The target is pyridoxine/pyridoxamine 5'-phosphate oxidase from Alteromonadales, an enzyme that makes the active form of vitamin B6. Its site combines helices, strands and loops, and our binder is a helical miniprotein of 73 residues.

Target: MSKLSDIRREYTLGGLHKEDLPGDPIELFSKWMEQARDSEVLSDPTAMSVATVDADGQPFQRIVLLKRFDKGGFVFFTNLESRKSQQIAINSKVSLLFPWHSLERQVAITGEAEPLSTAEVMKYFITRPKESQIAAWVSKQSSKISARQALESKFAEMKAKFSQGEVPLPKFWGGYIVKPTSIEFWQGGEHRLHDRFLYSKENSGWDISRLAP

Starting binder: VTADELFQAFLNVIDATGIEDDELGRKLEDVLEALSIHEFFFHLYLVANEIASPSHPAGQRFRALYFQFRREN

The two are predicted to dock like this:
């Protein structure tokens, strides 16, 4: 309780000031991610909500983990047969939300998801896959068994992958890079209005505007 | 903290809270789709927070071991 309160106070008293904003939002995101990791008050600072839409415009969302990011965009991996992947194939527009609420922060990203090739996915992995062990484990997930049994079976699969270090991606697994068109940084404040700054993608750079709370 | 120790701590949360199997199954969708042990335990952490109050001893134990495992791995 008191450590979390001290951390929140530190960030909220500092605020988000325009003169501190880099021209490239990836630099600010990188700084905020590093601070989020160092704070150790978030269960996983890479956890983000990914919103996708179906053919009728109905939005869906779920939590995934950010794998990597750089000036080219934000990368996550997923099952290519999943609902999110099917929806991205129809409509590439997505939204990402990093809910860093323990730090009084949020980052909201809009952009377009592009599929990564197998070679590009392997670029983000540094380990070489070993064959076929995943196929044997995946077959157990199709039976009608109790939730507890499914959980234990899944743990055995994950433990085997963890202890071996080099396990190939499942055949239906792939990645997306989200190329941002806008990135909004939100910083809560205690004795003043919340700070909200929106980076909007321009031809070769970014326009920065302050948003109303 | 080993993966076995952390997983056992989660099973203790299930046992201590008495969650029904059908309800547990609905909460495990993202867990069962995990592709790495880090992703697996992260989603278990989310489930533990849904089924055990912040003050529940089994939940507190699991959360403490989760952060330790994450730091070490």
């Amino acid at each position: 309780m008191s450590k979390l309160s001290d951390i929140r106070r530190e960030y909220t008293l500092g605020g988000l000031h325009k003169e501190d904003l880099p021209g490239d939002p990836i630099e600010l995101f990188s700084k905020w991610m590093e601070q989020a990791r160092d704070s150790e008050v978030l269960s996983d600072p890479t956890a983000m909500s990914v919103a996708t839409v179906d053919a009728d415009g109905q939005p869906f969302q779920r939590i995934v983990l950010l794998k990597r990011f750089d000036k080219g965009g934000f990368v996550f991996f997923t099952n290519l047969e999943s609902r999110k992947s099917q929806q991205i194939a129809i409509n590439s527009k997505v939204s990402l939300l990093f809910p860093w609420h323990s730090l009084e922060r949020q980052v909201a990203i809009t952009g377009e998801a592009e599929p990564l090739s197998t070679a590009e996915v392997m670029k983000y992995f540094i380990t070489r896959p070993k064959e076929s062990q995943i196929a044997a484990w995946v077959s157990k997930q199709s039976s009608k068994i109790s939730a507890r049994q499914a959980l234990e079976s899944k743990f055995a699969e994950m433990k085997a992958k963890f202890s071996q270090g080099e396990v190939p991606l499942p055949k239906f697994w792939g990645g997306y890079i989200v190329k941002p068109t806008s990135i909004e940084f939100w910083q809560g404040g205690e004795h003043r209005l919340h700070d909200r700054f929106l980076y909007s993608k321009e031809n070769s750079g970014w326009d920065i505007s302050r948003l109303a709370p | 903290v080993t993966a076995d120790e952390l997983f056992q701590a989660f099973l203790n949360v299930i046992d201590a809270t008495g969650i029904e199997d059908d309800e547990l199954g609905r909460k495990l969708e993202d867990v069962l789709e995990a592709l790495s042990i880090h992703e697996f335990f992260f989603h278990l952490y989310l489930v533990a927070n849904e089924i055990a109050s912040p003050s529940h001893p089994a939940g507190q134990r699991f959360r403490a071991l989760y952060f330790q495992f994450r730091r070490e791995n």

Every structure and outcome here is computed, with no binding ever measured. Edited residues always belong to the binder, and the partners they touch belong to the target.

We begin with L11M and R70I. L11 grazes the target's R148, L151 and E152, while R70 hydrogen-bonds to the backbone of L42 and S43. Do these edits undermine the starting design? No, predicted binding keeps pace. M11 sits more snugly against its neighbours, but I70 has no lasting contact, and the binder's Y66 loses its hydrogen bond to S43. Gain and loss may cancel, and we keep the starting design.

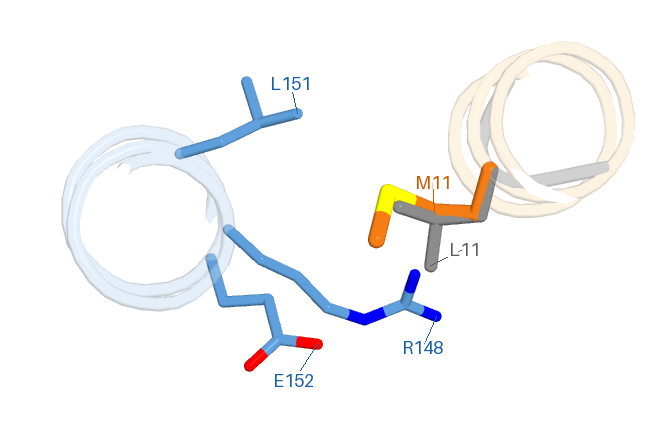
L11M beside target R148, L151 and E152, with old side chains gray, new ones orange and target residues blue. Each close-up shows one of several predicted models, with close polar atoms joined by dashes; the text counts only contacts that most of the models share.

Take L24M, V31I and F41V. L24 rests on the target's A147, V31 brushes L151 and K154, and F41 lies against F155. Is the predicted effect on affinity positive, negative or null? Negative. The variant cannot be placed reliably, so we have no contacts to read. Losing the ring against F155 is one plausible cost.

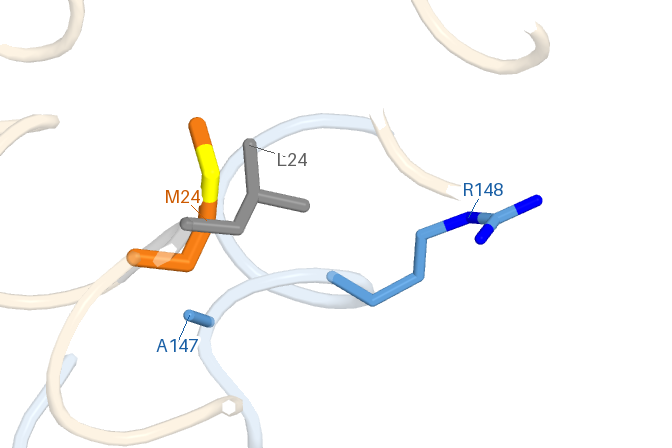
L24M near target A147 and R148.

Now try L32F and S36D. L32 meets the target's A150 and K154, and loop residue S36 skims M158 and K161. Does the pair make the binder bind better? Yes, predicted binding goes up. F32 lies against A150 and L151, keeping a backbone hydrogen bond to K154, while D36 forms a salt bridge with K67. Either the broader hydrophobic face or the charge pair could be responsible. Both edits enter the best design so far.

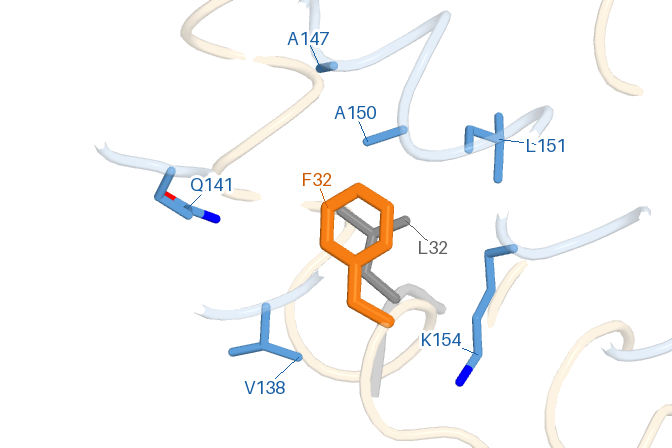
L32F among target A147, A150, L151 and K154.

Consider E33R and A34N. E33 leans on the target's W173, and the backbone of A34 hydrogen-bonds to K154. Do they undermine the best design so far? Yes, modelled binding weakens, and no trustworthy pose emerges. Arginine may be repelled by the target's nearby K84, or asparagine may crowd the loop.

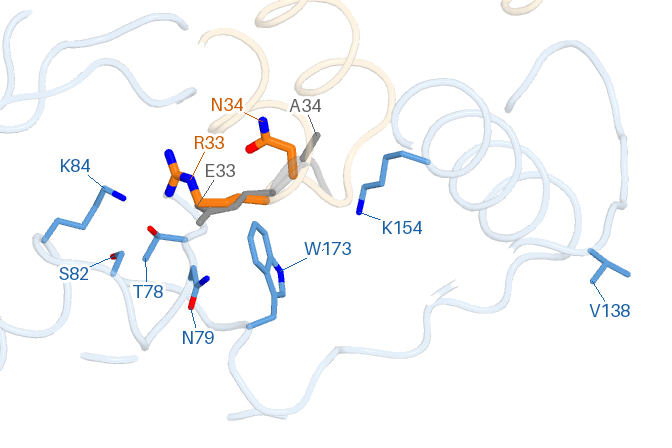
E33R and A34N near target K84, K154 and W173.

What about I37M and E39K? I37 touches the target's M158 and F162, while E39 contacts L65 and forms a salt bridge with K67. The predicted effect is negative, with the binder's placement uncertain. Setting lysine against lysine probably turns attraction into repulsion, though M37 may share the blame.

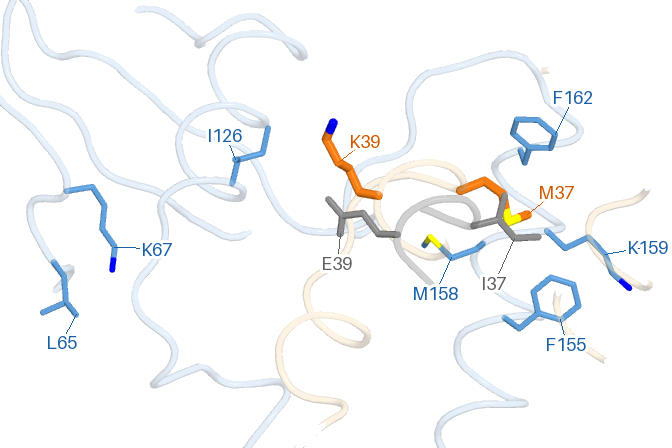
I37M and E39K near target L65, K67, M158 and F162.

Next come A3F, E33Q and A34L, where A3 touches the target's F155, E33 meets W173 and A34 bonds to K154. Is binding any better? No, it is predicted to be worse, without a dependable pose. Position 34 may have little room, but the added ring and lost charge are also suspects.

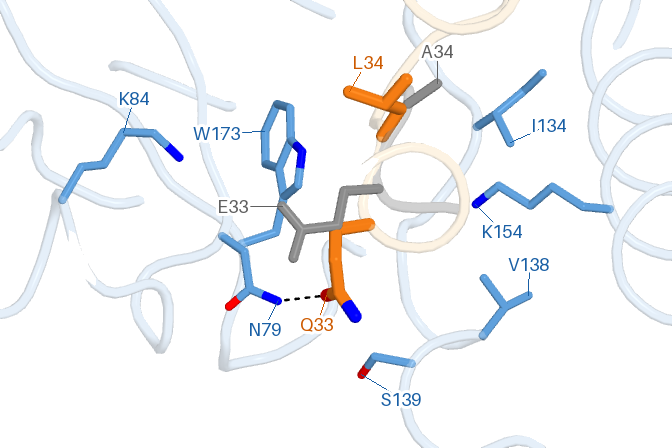
E33Q and A34L near target K84, V138, K154 and W173.

Turn to D4E and D21V. D4 forms a salt bridge with the target's K159, and D21 hydrogen-bonds to the backbone of A147 and R148. Do these edits undermine binding? Yes, in the prediction, which settles on no clear arrangement. Glutamate keeps its charge, whereas valine's side chain cannot accept hydrogen bonds, making D21V the likelier culprit.

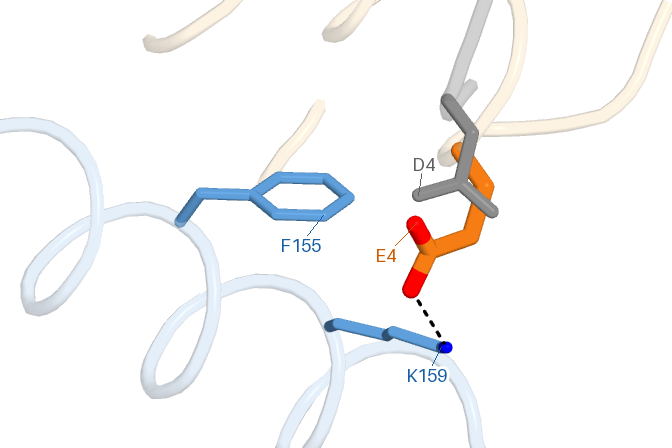
D4E beside target F155 and K159.

Suppose we make I14V, L35D and Y45F. I14 grazes the target's R148 and L151, L35 nestles among F77, F125, P170 and W173, and Y45 touches S43. Which way does predicted affinity move? Down, and the pose is unresolved. Burying a charge among those rings would probably be costly.

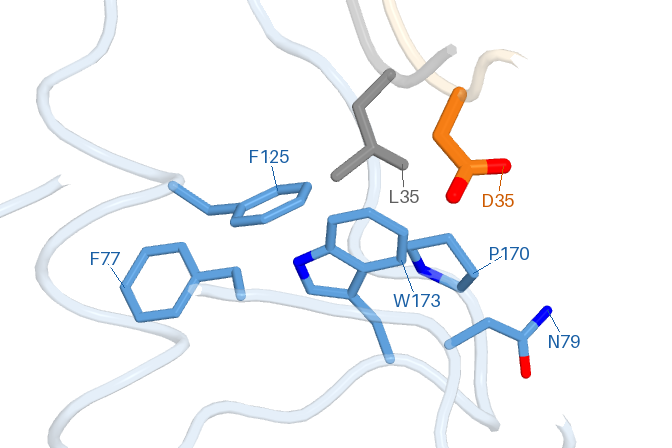
L35D among target F77, F125, P170 and W173.

Here are F7I, F10Y and E39Y. F7 covers the target's L151, E152 and F155, F10 touches L151, and E39 pairs with K67. Does the binder hold on better? No, computed binding falls, and no convincing complex forms. A smaller hydrophobic surface, an added hydroxyl and a lost charge could each contribute.

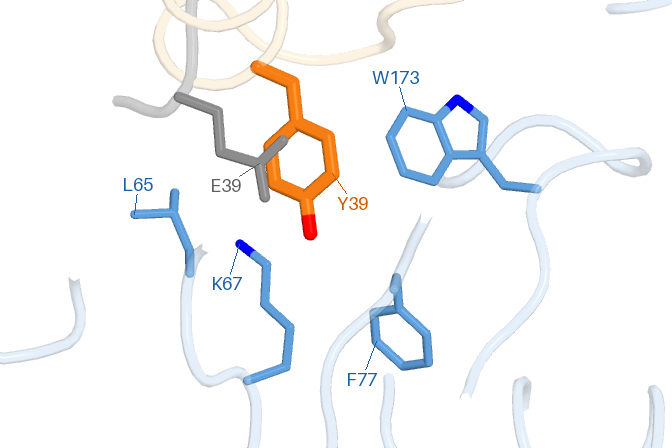
E39Y near target L65, K67, F77 and W173.

Try F7K, D15L and D36Y. F7 lies on the target's L151 and F155, while D15 and D36 form salt bridges with R148 and K67, respectively. Is the best design so far undermined? Yes, predicted binding drops, leaving the placement in doubt. Removing both acids and putting a charge on a greasy patch plausibly spoils the match.

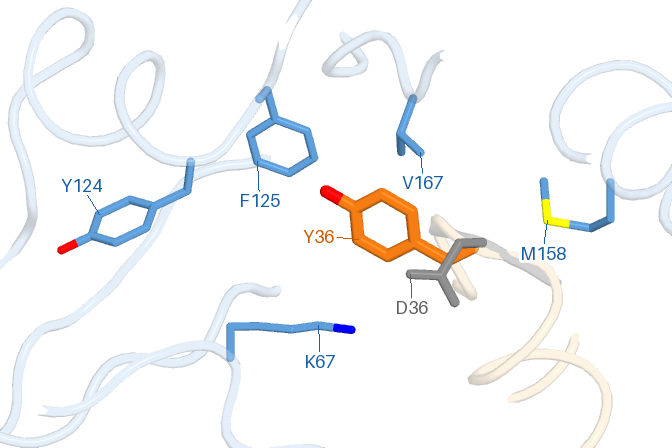
D36Y near target K67, Y124 and F125, with the variant laid onto the earlier pose.

Now take A3E, L35P and A64S. A3 touches the target's F155, L35 sits in the aromatic pocket, and A64 has no consistent partner. What is the effect on affinity? Strongly positive, as modelled. E3 still touches F155, and S64 stays uninvolved. P35 fits against F77 and W173, its backbone hydrogen-bonding to R128, and the binder's E33 gains a salt bridge with K84. Proline may stiffen the loop in a useful shape, although this step cannot isolate it. All three edits carry forward.

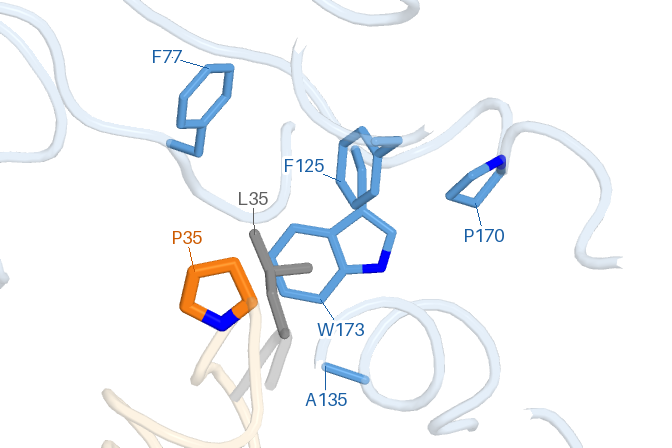
L35P among target F77, F125, P170 and W173.

Consider F10H and E39R. F10 rests on the target's L151, while E39 now touches V64, hydrogen-bonds to the backbone of L65 and pairs with K67. Does binding improve? No, it is predicted to be far worse, with no credible pose. Every replacement of E39 has removed its negative charge and fared poorly, suggesting that the acid matters, though other edits always came along.

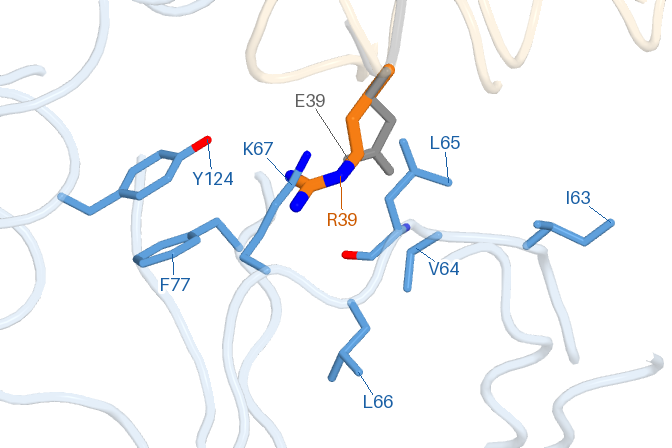
E39R near target V64, L65 and K67, with the variant laid onto the earlier pose.

Take L24M and L28M, at leucines touching the target's A147 and L151, respectively. Do they undermine the best design so far? Yes, predicted binding declines. Both methionines keep those contacts, and M24 adds R148. Elsewhere, the binder's F32 loses its packing against K154, and P35 and H38 lose hydrogen bonds to R128 and D44. Flexible methionines may seat the helix differently, but the local contacts do not explain the decline.

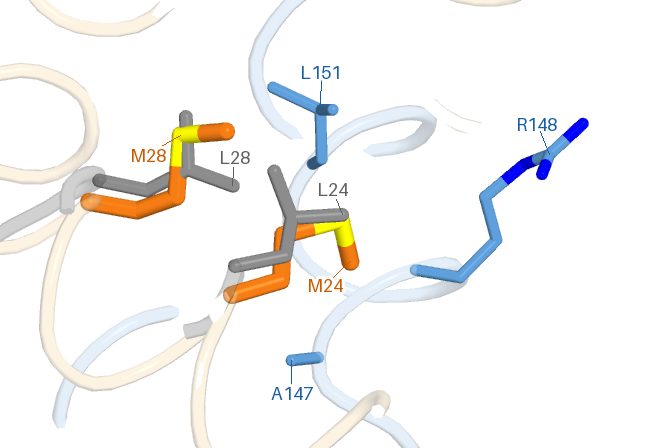
L24M and L28M beside target A147, R148 and L151.

What happens with P35D and D36S? P35 lies against the target's F77 and W173, while D36 pairs with K67 and hydrogen-bonds to Y124. The predicted effect is strongly negative, and the binder finds no reliable position. Shifting the acid back by one residue probably strands it among aromatic rings while depriving K67 of a partner.

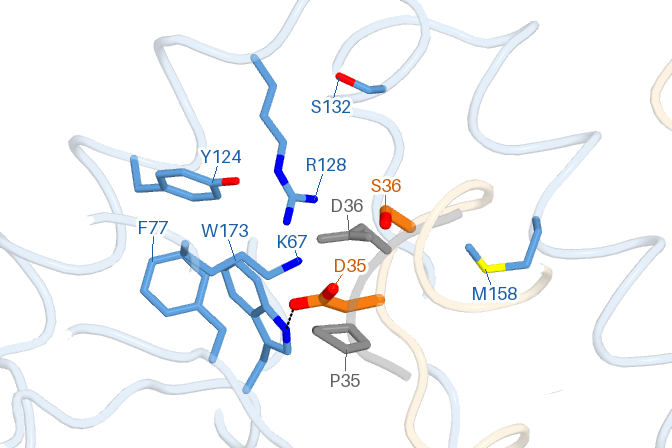
P35D and D36S near target K67, F77, Y124 and W173.

Try A34S and I37L. A34 now only brushes the target's K154 and W173, and I37 touches F155 and M158. Does the binder bind better? Yes, predicted binding rises. The backbone of S34 hydrogen-bonds to K154, and L37 keeps both hydrophobic partners. Serine may fit where asparagine and leucine seemed too large, and leucine at 37 may suit the helix better. We keep both edits.

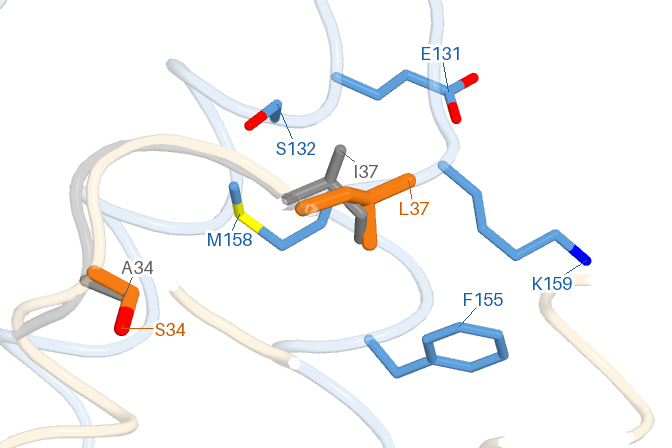
A34S and I37L near target S132, F155 and M158.

Consider L28F, E33S and H43L. L28 touches the target's L151, E33 pairs with K84, and H43 hydrogen-bonds to the backbone of I63. Do these undermine the best design so far? Yes, severely, in the prediction. F28 adds contact with A147, but S33 loses the salt bridge and L43 the hydrogen bond. The binder's E39 and Y66 also lose hydrogen bonds to the target's backbone. These losses apparently outweigh the extra packing and a new salt bridge from the binder's E29 to R83.

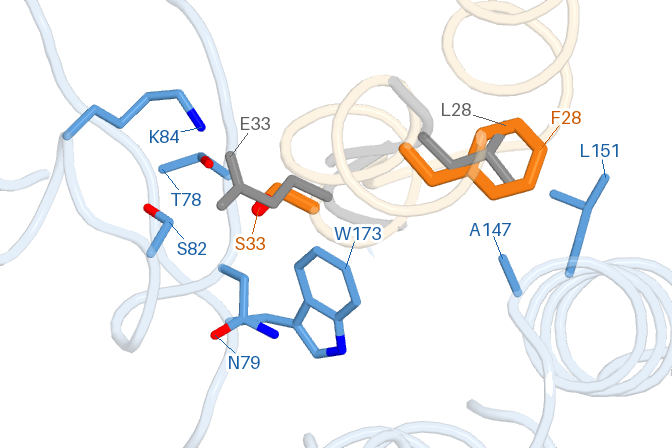
L28F and E33S near target S82, K84, A147 and L151.

The best design overall carries A3E, L32F, A34S, L35P, S36D and I37L, together with A64S. It has a confidently modelled interface and is predicted to bind far better than the start.

Final binder: VTEDELFQAFLNVIDATGIEDDELGRKLEDVFESPDLHEFFFHLYLVANEIASPSHPAGQRFRSLYFQFRREN

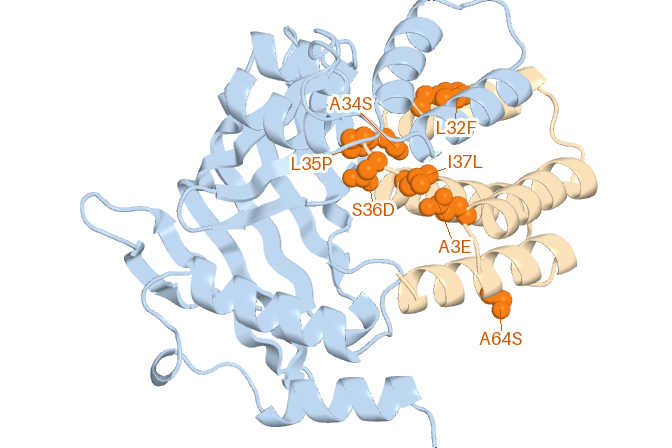
The final complex, with target pale blue, binder pale orange and side chains that differ from the start as orange spheres.

So what does this target want? Since edits came in groups, each preference is an inference. The predictions favor hydrophobic cover for the target's L151, F155 and M158, supplied by the binder's F7, F10, L28, F32, L37, F40 and F41, with the binder's F42 against target I63 and L65. They favor acids at binder positions 4, 15, 33, 36 and 39, facing the target's K159, R148, K84 and K67. In the binder's loop, they favor a small residue at 34 and proline at 35, the latter against target F77 and W173. The binder's D21 and H43 supply hydrogen bonds to the target's backbone that appear worth keeping. The predictions disfavor positive charges facing the target's lysines, an acid in its aromatic pocket, and trading polar anchors for extra hydrophobic contact.